Side-chain swaps in a nanobody against a DsrE family protein

The target is a DsrE family protein from Pseudomonadota, or possibly one domain of it: MGTAKTLVVLGRHDHTEAMRVAAGLTIFGHAVRLILMGGPVADTPENAVQAESLELADVEPETTVPDQGLPYLDTAALAAALATAEAVISL

The starting binder is a nanobody, numbered sequentially along its chain rather than by an antibody scheme: QVQLVESGGGLVQPGRSLRLSCAASGYNLLFGRTAWYRQAPGKQRELVASIRGERNINYADSVKGRFTISRDNGKNTVYLQMNSLKPEDTAVYYCNVRNGEYWGQGTQVTVSS

Backbone model:
């Protein structure tokens, strides 16, 4: 019986890695929020694999980029998300 | 706001091919399931093909081996390549995302000699 941690993964520079890490941490039992930043996630084979991994891990990514059809965070919402995190992993 | 625009329909002879496109705005097609449905006059709308992620692809039995669904990297667009078209493929074809939440306006495909 492990202790789950509340973690925030920020996808700032490497969306592929951020999605992979978020899915992996969730599979290992952590409570994870994935927040994608900087721009739309590019539709590449690598990102398609990771997007599927997120769905399998039941992780719904959030974004600071408008018009993506994902839950959107403005500046205040992003700050609130970070304030509640036990750790932040910026990728 | 989500908008889906289908294109590529037309009138063709049996045995010919068409490629349908579904261009999305306000929604990143990478996340979630995108599907093509069709509706012939007097019939219920039916699933033709769907795609999620890289390899989660499904086809209706009536189109397997003839139709191919794909997603274009970088264009936020899903395609339906329709080969060996038959008169029974005649229908309005609709693009759909999120299991029926958002629909396009449709594109007519007519297969006739």
């Amino acid at each position: 019986m492990g202790t789950a941690k509340t973690l925030v993964v920020l996808g700032r520079h490497d969306h592929t890695e951020a999605m992979r890490v978020a899915a992996g941490l969730t599979i290992f039992g952590h409570a994870v929020r994935l927040i994608l930043m900087g721009g739309p996630v590019a539709d590449t084979p690598e990102n398609a694999v990771q997007a599927e991994s997120l769905e399998l891990a039941d992780v719904e990514p959030e974004t600071t980029v408008p018009d993506q059809g994902l839950p959107y965070l403005d500046t205040a919402a992003l700050a609130a998300a970070l304030a509640t995190a036990e750790a932040v992993i910026s990728l | 706001q989500v908008q889906l625009v289908e294109s590529g329909g037309g009138l063709v002879q049996p045995g010919r091919s068409l490629r349908l496109s579904c261009a999305a705005s306000g929604y990143n097609l990478l996340f979630g399931r995108t599907a093509w449905y069709r509706q012939a006059p007097g019939k219920q709308r039916e699933l033709v093909a769907s795609i999620r992620g890289e390899r989660n692809i499904n086809y209706a039995d009536s189109v397997k081996g003839r139709f191919t669904i794909s997603r274009d990297n970088g264009k936020n667009t899903v395609y339906l390549q329709m080969n060996s078209l038959k008169p029974e493929d005649t229908a309005v074809y609709y693009c759909n995302v999120r299991n029926g939440e958002y629909w396009g306006q449709g594109t007519q495909v007519t297969v006739s000699s």

All the structures and outcomes described here are computed, not measured, and come from judging the interface in predicted complexes.

What does Gly26Glu do in the binder's CDR1? It is predicted to leave binding about the same. Gly26 makes a backbone-to-backbone hydrogen bond with the target's Gly69, and glutamate keeps it, since that bond needs no particular side chain. The new side chain rests against the target's Asp67, which brings two negative charges together. The added contact and the repulsion may roughly cancel. The starting design remains the reference, the best design so far, against which each variant is compared.

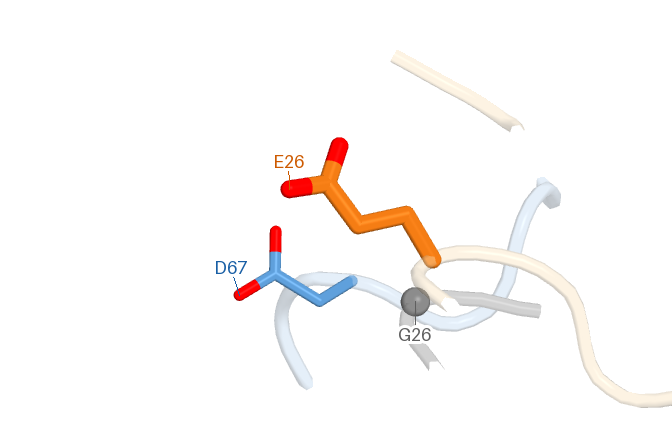
Gly26Glu beside the target's Asp67, with the old side chain in gray, the new one in orange and target residues in blue. In every panel, a dashed line is a polar contact in that particular model; the discussion ignores those that don't recur across predictions.

How does the binder fare with Asn28Trp and Phe31Ile, both in CDR1? The pair is predicted to impair binding. In the reference, Asn28 hydrogen-bonds to the target's Gln68 and to the backbone of Val41, while Phe31 lies against a nonpolar patch formed by the target's Met19, Val41, Ala51, Pro61 and Leu70. The variant cannot be placed reliably, so its contacts are unknown. Tryptophan replaces a compact amide with a bulky ring, and isoleucine has less reach than phenylalanine; either could be responsible. Neither swap is kept.

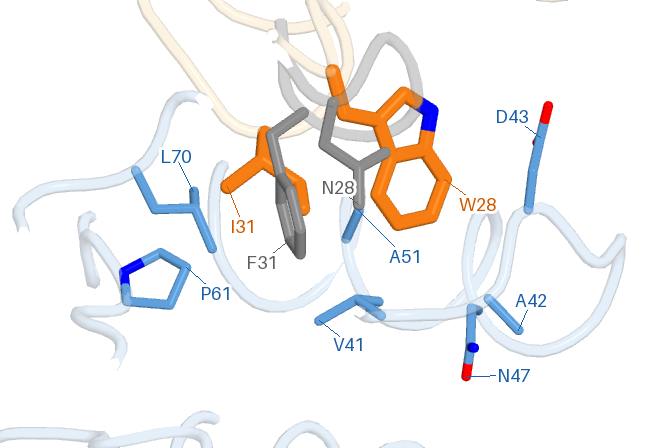
Asn28Trp and Phe31Ile, with target residues including Val41, Asp43, Ala51, Pro61 and Leu70.

What comes of Tyr27Leu, in the same loop? The modelled interface improves. Tyr27 only grazes the target's Asp67, Gln68 and Gly69, whereas Leu27 forms a backbone-to-backbone hydrogen bond with Asp67. Elsewhere, the binder's Glu54 gains contact with the target's Ala48, and the binder's Arg98 hydrogen-bonds to the backbone of the target's Gly69. Since the new bond at position 27 uses the main chain, the smaller side chain probably acts indirectly, letting the loop settle against the target. Leu27 is carried forward in the new reference.

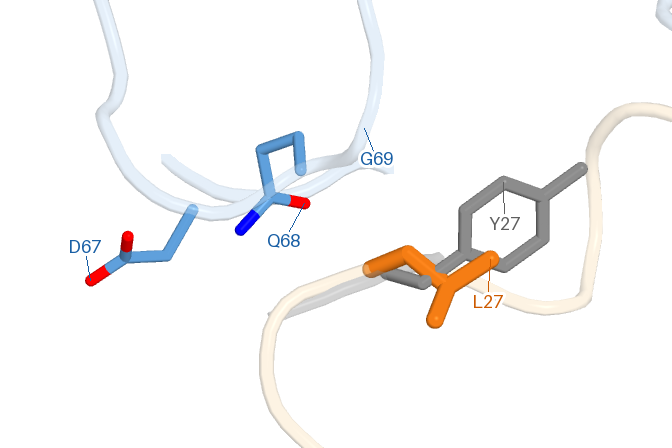
Tyr27Leu next to the target's Asp67, Gln68 and Gly69.

What if Phe31Tyr in CDR1 is combined with Glu54Ala in CDR2? The result is a large predicted loss, with no dependable model of the complex. Tyrosine adds a hydroxyl to the ring that sits in the target's nonpolar patch. Alanine trims a side chain that lies along the target's helical Pro45, Ala48 and Val49. Both contact areas are thus altered at once, and this variant alone cannot show whether one swap or the combination is at fault. The reference stays as it is.

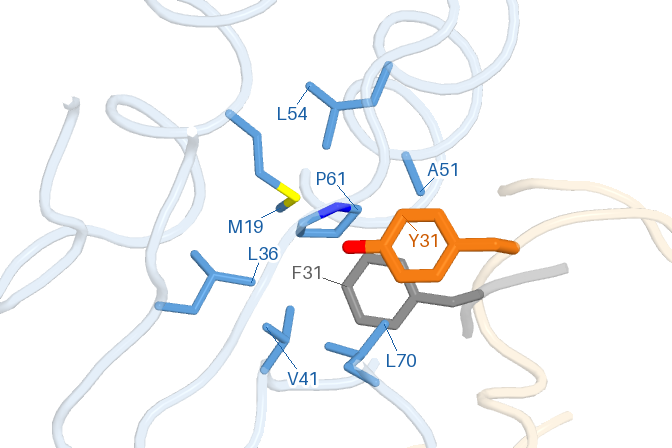
Phe31Tyr among target residues including Met19, Val41, Ala51, Leu54, Pro61 and Leu70.

How do Phe31Met and the CDR2 swap Arg52Gln work together? They are expected to hurt badly. The binder's Arg52 forms a salt bridge with Glu55 on the target's helix, which neutral glutamine cannot reproduce. Methionine keeps position 31 nonpolar but exchanges a flat, rigid ring for a flexible chain. No trustworthy pose emerges, so the lost charge and the lost ring both remain plausible causes, and both swaps are dropped.

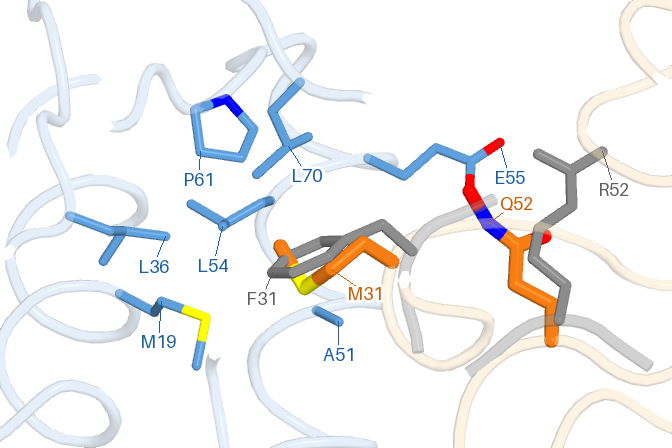
Phe31Met and Arg52Gln, with target residues including Met19, Ala51, Glu55, Pro61 and Leu70.

What is the effect of Gly26Tyr with Phe31Arg? The modelled interface deteriorates sharply, and the binder's position becomes uncertain. Gly26 now only skims the target's Asp67 to Gly69, so tyrosine adds bulk at the rim. Arginine puts a charge where Phe31 meets the target's Met19, Val41 and Leu70. Burying a charge among such side chains is usually costly, which makes it the likelier culprit, though the swaps are not tested apart. The reference is unchanged.

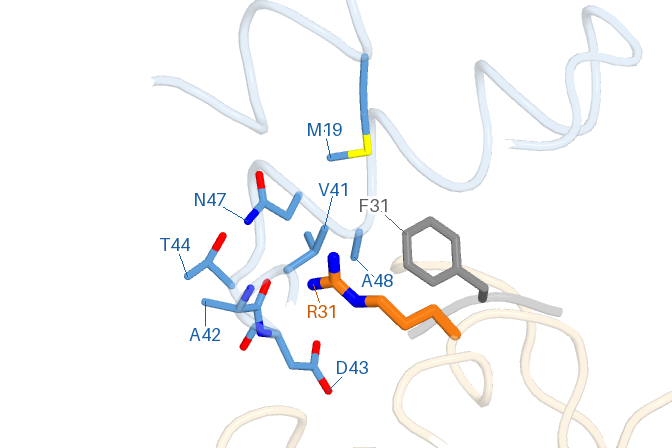
Phe31Arg, with the variant laid onto the reference pose, near target residues including Met19, Val41, Asp43 and Asn47.

What happens with Leu27Ile, Gly53Tyr and Arg98Gln, one in each CDR? Together they are predicted to be harmless, with no clear gain. Ile27 keeps the backbone bond to the target's Asp67. Where Gly53 had little contact, tyrosine lies along the target's Ala48, Ala51, Glu52 and Glu55 and hydrogen-bonds to Glu55. The binder's Arg55 also gains a salt bridge with the target's Glu52.

Against that, Gln98 loses arginine's bond to the target's Gly69, the binder's Arg52 no longer presses against the target's Glu55, and the binder's Glu54 leaves the target's Ala48 and Val49. The variant seems to trade one set of contacts for another, and it is not adopted.

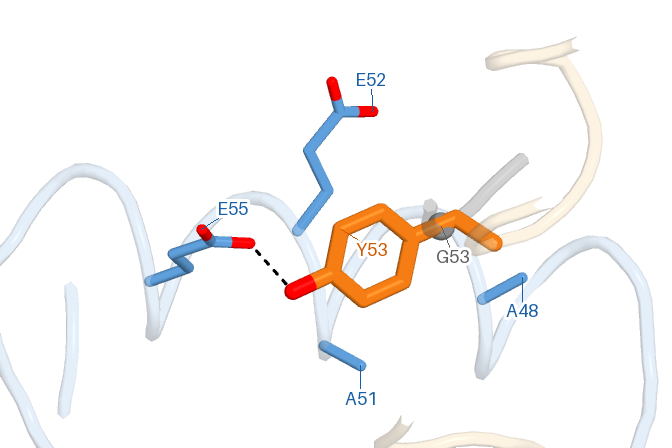
Gly53Tyr alongside the target's Ala48, Ala51, Glu52 and Glu55.

What about the neighboring CDR1 swaps Phe31Tyr and Gly32His? This pair is predicted to improve binding. Tyr31 retains the target's Ala51, Pro61 and Leu70, gives up Met19 and Val41, and picks up Leu54. Gly32 had no stable contact, but histidine reaches the target's Glu60, resting against it and forming a hydrogen bond. The binder's Asn28 shifts too, exchanging its earlier bonds to the target's Val41 and Gln68 for new ones to the backbones of Gln68 and Gly69.

Histidine can donate a hydrogen bond to a carboxylate, which suits this acidic spot. Tyr31 was also in the unfavorable pair with Glu54Ala, so its effect may depend on its companions, and neither swap can take sole credit here. Both enter the reference.

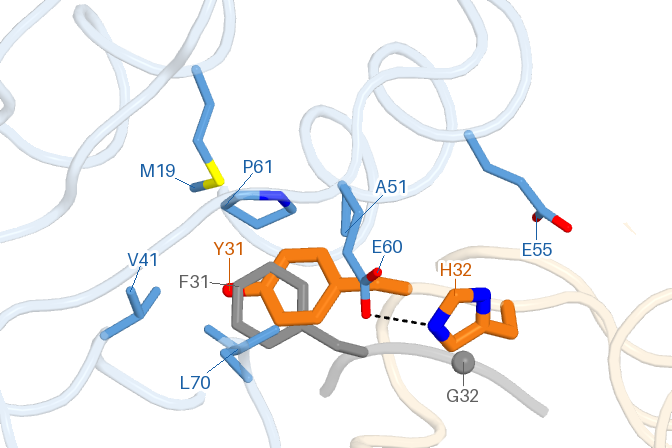
Phe31Tyr and Gly32His, with target residues including Met19, Val41, Ala51, Glu60, Pro61 and Leu70.

How does the design respond to Arg33Ser in CDR1 and Arg55Trp in CDR2? They are predicted to be very harmful, leaving no credible pose. Arg33 bonds to the target's Glu55 through its backbone, which serine could in principle still do, and the binder's Arg55 has no lasting target contact. The contacts therefore explain little. Removing two positive charges near an acidic helix, or disturbing the shape of the loops, could be involved. Neither swap is retained.

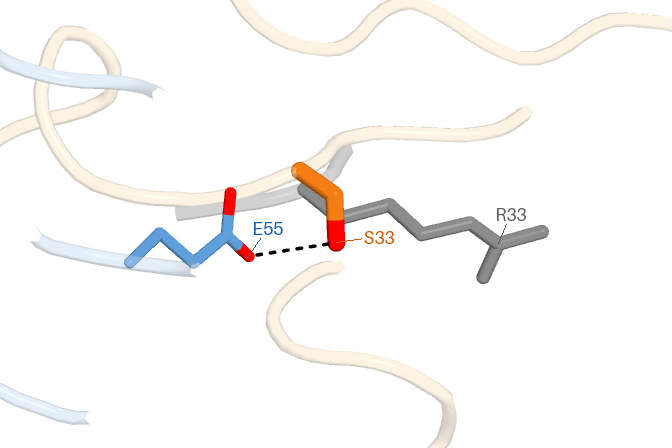
Arg33Ser near the target's Glu55.

What follows from Leu27Asn, Arg52Lys and Arg98His? Binding is predicted to be severely impaired, and the complex cannot be modelled with confidence. In the current reference, Leu27 only brushes the target's Gly69, and Arg98 only brushes Glu60. The binder's Arg52 is much more engaged, lying against the target's Glu52, Glu55 and Leu56 and forming the salt bridge to Glu55. Lysine keeps the charge but lacks arginine's broad, flat tip, which may matter, although the other swaps could be as important. The reference stands.

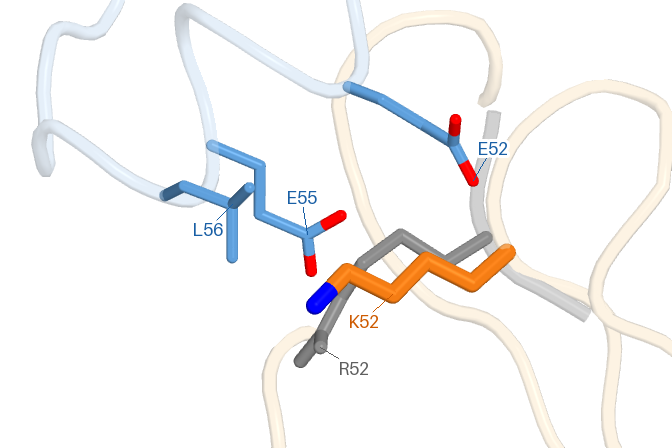
Arg52Lys with the target's Glu52, Glu55 and Leu56.

What if Tyr31Phe and His32Gly restore the earlier CDR1 residues while Glu54Ser changes CDR2? The outcome is a large predicted loss. Phe31 regains the target's Met19 and Val41, but Gly32 loses Glu60 and instead bonds through its backbone to the target's Glu55. Ser54 exchanges contact with the target's Pro45 and Ala48 for hydrogen bonds to Glu52. The binder's Arg98 recovers its bond to the target's Gly69, while Asn28 loses its hold on the backbones of Gln68 and Gly69.

The new hydrogen bonds apparently do not compensate. This fits a benefit from Tyr31 and His32 together, though serine may contribute to the loss, and the variant is set aside.

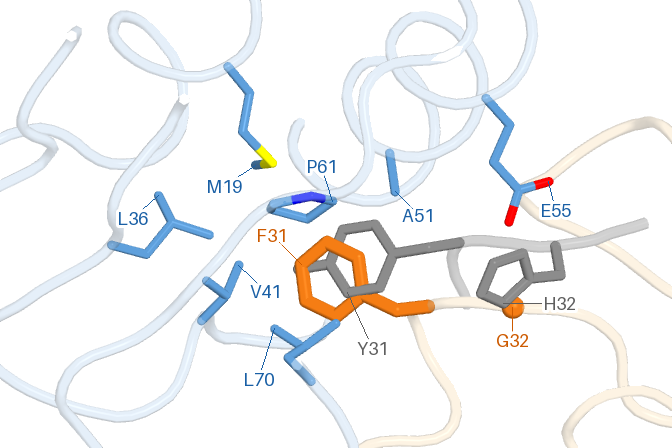
Tyr31Phe and His32Gly, with target residues including Met19, Val41, Ala51, Glu55, Pro61 and Leu70.

Where do Leu27Ile, Tyr31Pro and Arg55Gly lead? The modelled interface deteriorates greatly, with no well-defined placement. Proline removes the ring that meets the target's Ala51, Leu54, Pro61 and Leu70, and it constrains the CDR1 backbone. That makes it the natural suspect, as Ile27 was tolerated in an earlier variant and the binder's Arg55 has no regular partner on the target. Glycine could still loosen CDR2, so the cause is not isolated. None of the swaps is kept.

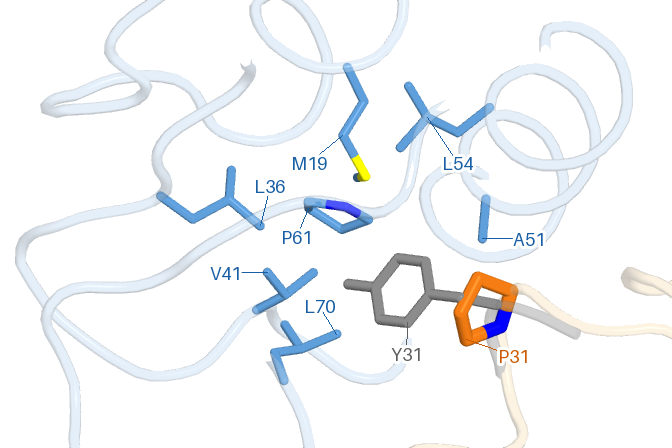
Tyr31Pro, with the variant laid onto the reference pose, among target residues including Ala51, Leu54, Pro61 and Leu70.

What do Gly26Ala, Leu27Lys and Arg33Lys do to CDR1? They are expected to hurt a great deal, and the model settles on no reliable pose. Gly26 and Leu27 have only glancing contact with the target's Gly69, and Arg33 uses its backbone to bond to the target's Glu55. No obvious side-chain contact is removed, so the contacts do not account for the result. These residues may help shape the loop that presents Tyr31 and His32. The reference is retained.

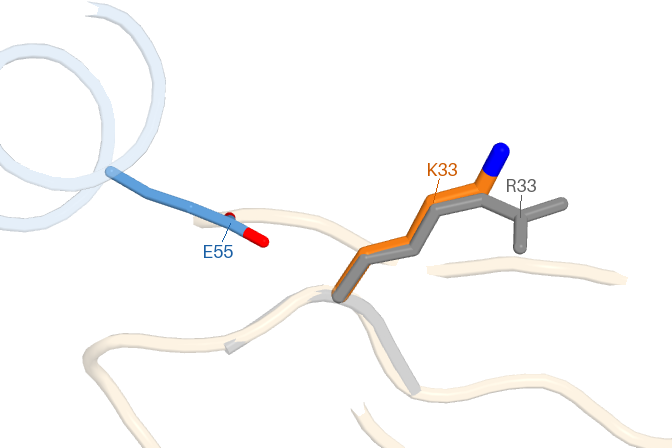
Arg33Lys, with the variant laid onto the reference pose, near the target's Glu55.

What does Arg98Ser in CDR3 do by itself? It is predicted to be very harmful. Arg98 makes only marginal contact with the target's Glu60, yet with serine the binder has no dependable placement, an effect that this contact hardly explains. Glutamine was tolerated here in an earlier combination, so charge may not be the whole story; a long side chain might support the surrounding loops. Arg98 stays in the reference.

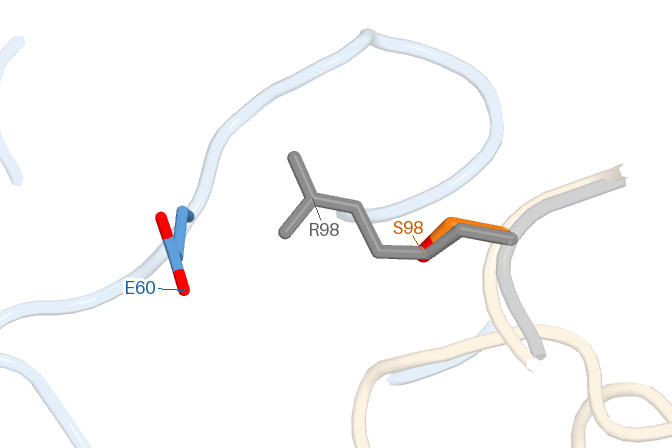
Arg98Ser near the target's Glu60.

And what of Leu30Lys alone, in CDR1? It brings a large predicted loss and no convincing pose. Leu30 rests on the target's Ala48 and Ala51, whose methyl groups form a small nonpolar face on the helix. Lysine offers a flexible chain with a charged tip that these alanines cannot pair with. Because this is a single swap, it points directly to position 30, which probably needs nonpolar character despite the many acidic residues on the target. Leucine is kept.

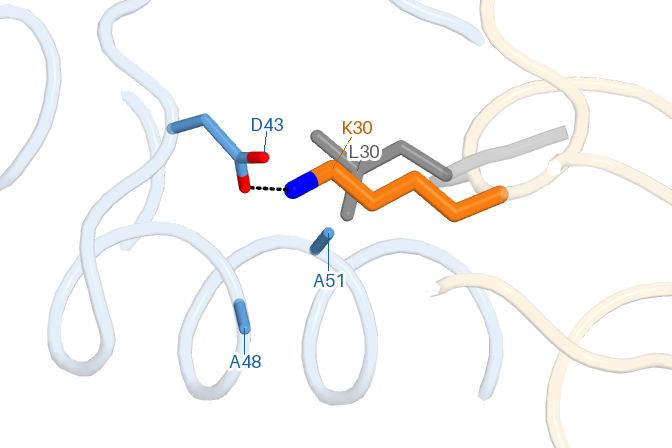
Leu30Lys with the target's Asp43, Ala48 and Ala51.

How does the binder do with Glu54Ala and Arg55Ser in CDR2, plus Arg98Lys in CDR3? The combination is expected to help. Ala54 keeps contact with the target's Ala48 but loses Pro45. Ser55, like the arginine before it, has no persistent contact, and Lys98 gives up the faint touch on the target's Glu60. No new contact explains the gain.

Alanine may suit the nonpolar helix face better than glutamate, while lysine preserves length and charge at position 98. However, Glu54Ala and Phe31Tyr were unfavorable as a pair and now coexist in an improved model, so context evidently matters. All three swaps are carried into the reference.

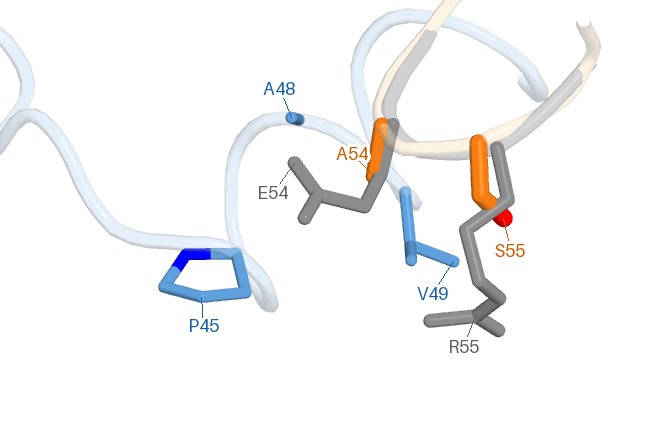
Glu54Ala and Arg55Ser beside the target's Pro45, Ala48 and Val49.

What difference does Asn99Asp make in CDR3? The swap is predicted to be neutral. Neither asparagine nor aspartate makes a sustained contact with the target, so the added negative charge is presumably too far away to matter. The reference keeps Asn99.

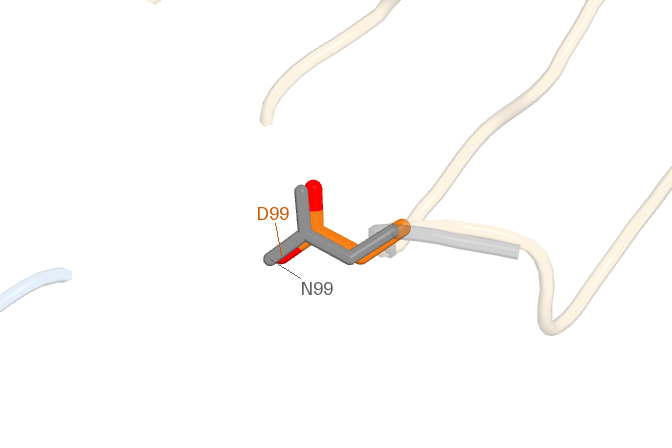
Asn99Asp, with no target residue close enough to be drawn.

Which design comes out best overall? It carries Tyr27Leu, Phe31Tyr, Gly32His, Glu54Ala, Arg55Ser and Arg98Lys. Its predicted binding is far better than that of the starting design, although confidence in the modelled interface is only moderate.

Its sequence is: QVQLVESGGGLVQPGRSLRLSCAASGLNLLYHRTAWYRQAPGKQRELVASIRGASNINYADSVKGRFTISRDNGKNTVYLQMNSLKPEDTAVYYCNVKNGEYWGQGTQVTVSS

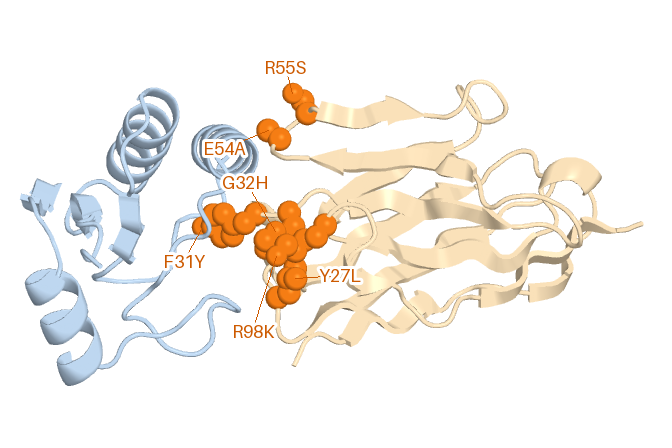
The whole final complex, with the target in pale blue, the binder in pale orange and the side chains that differ from the start as orange spheres.

So what does this target want from a binder? The predictions favor an interface carried mainly by CDR1 and CDR2. They favor nonpolar leucine at binder position 30 against the target's Ala48 and Ala51, and an aromatic ring at 31 against the target's Ala51, Leu54, Pro61 and Leu70. The preferred arrangement pairs Tyr31 with His32, which lies against the target's Glu60. The binder's small, polar Asn28 holds the backbone of the target's Gln68 and Gly69, with leucine preferred over tyrosine next door at 27.

Along the target's acidic helix, the predictions favor keeping the binder's Arg52 for its salt bridge to Glu55, and Arg33, whose backbone bonds to the same residue. The binder's Asn56 and framework Asn73 add hydrogen bonds to the target's Glu52 and Asp43, respectively, though neither was varied. Small side chains at binder positions 54 and 55 do well in combination with lysine at 98.

The clearest things to avoid are lysine at binder position 30 and serine at 98, each predicted to be very harmful alone. Every variant that loses the aromatic ring at 31 or replaces Arg33 or Arg52 also fares worse, though always with other swaps present. Extra contacts do not guarantee a predicted gain, and a residue with little contact is not necessarily free to change.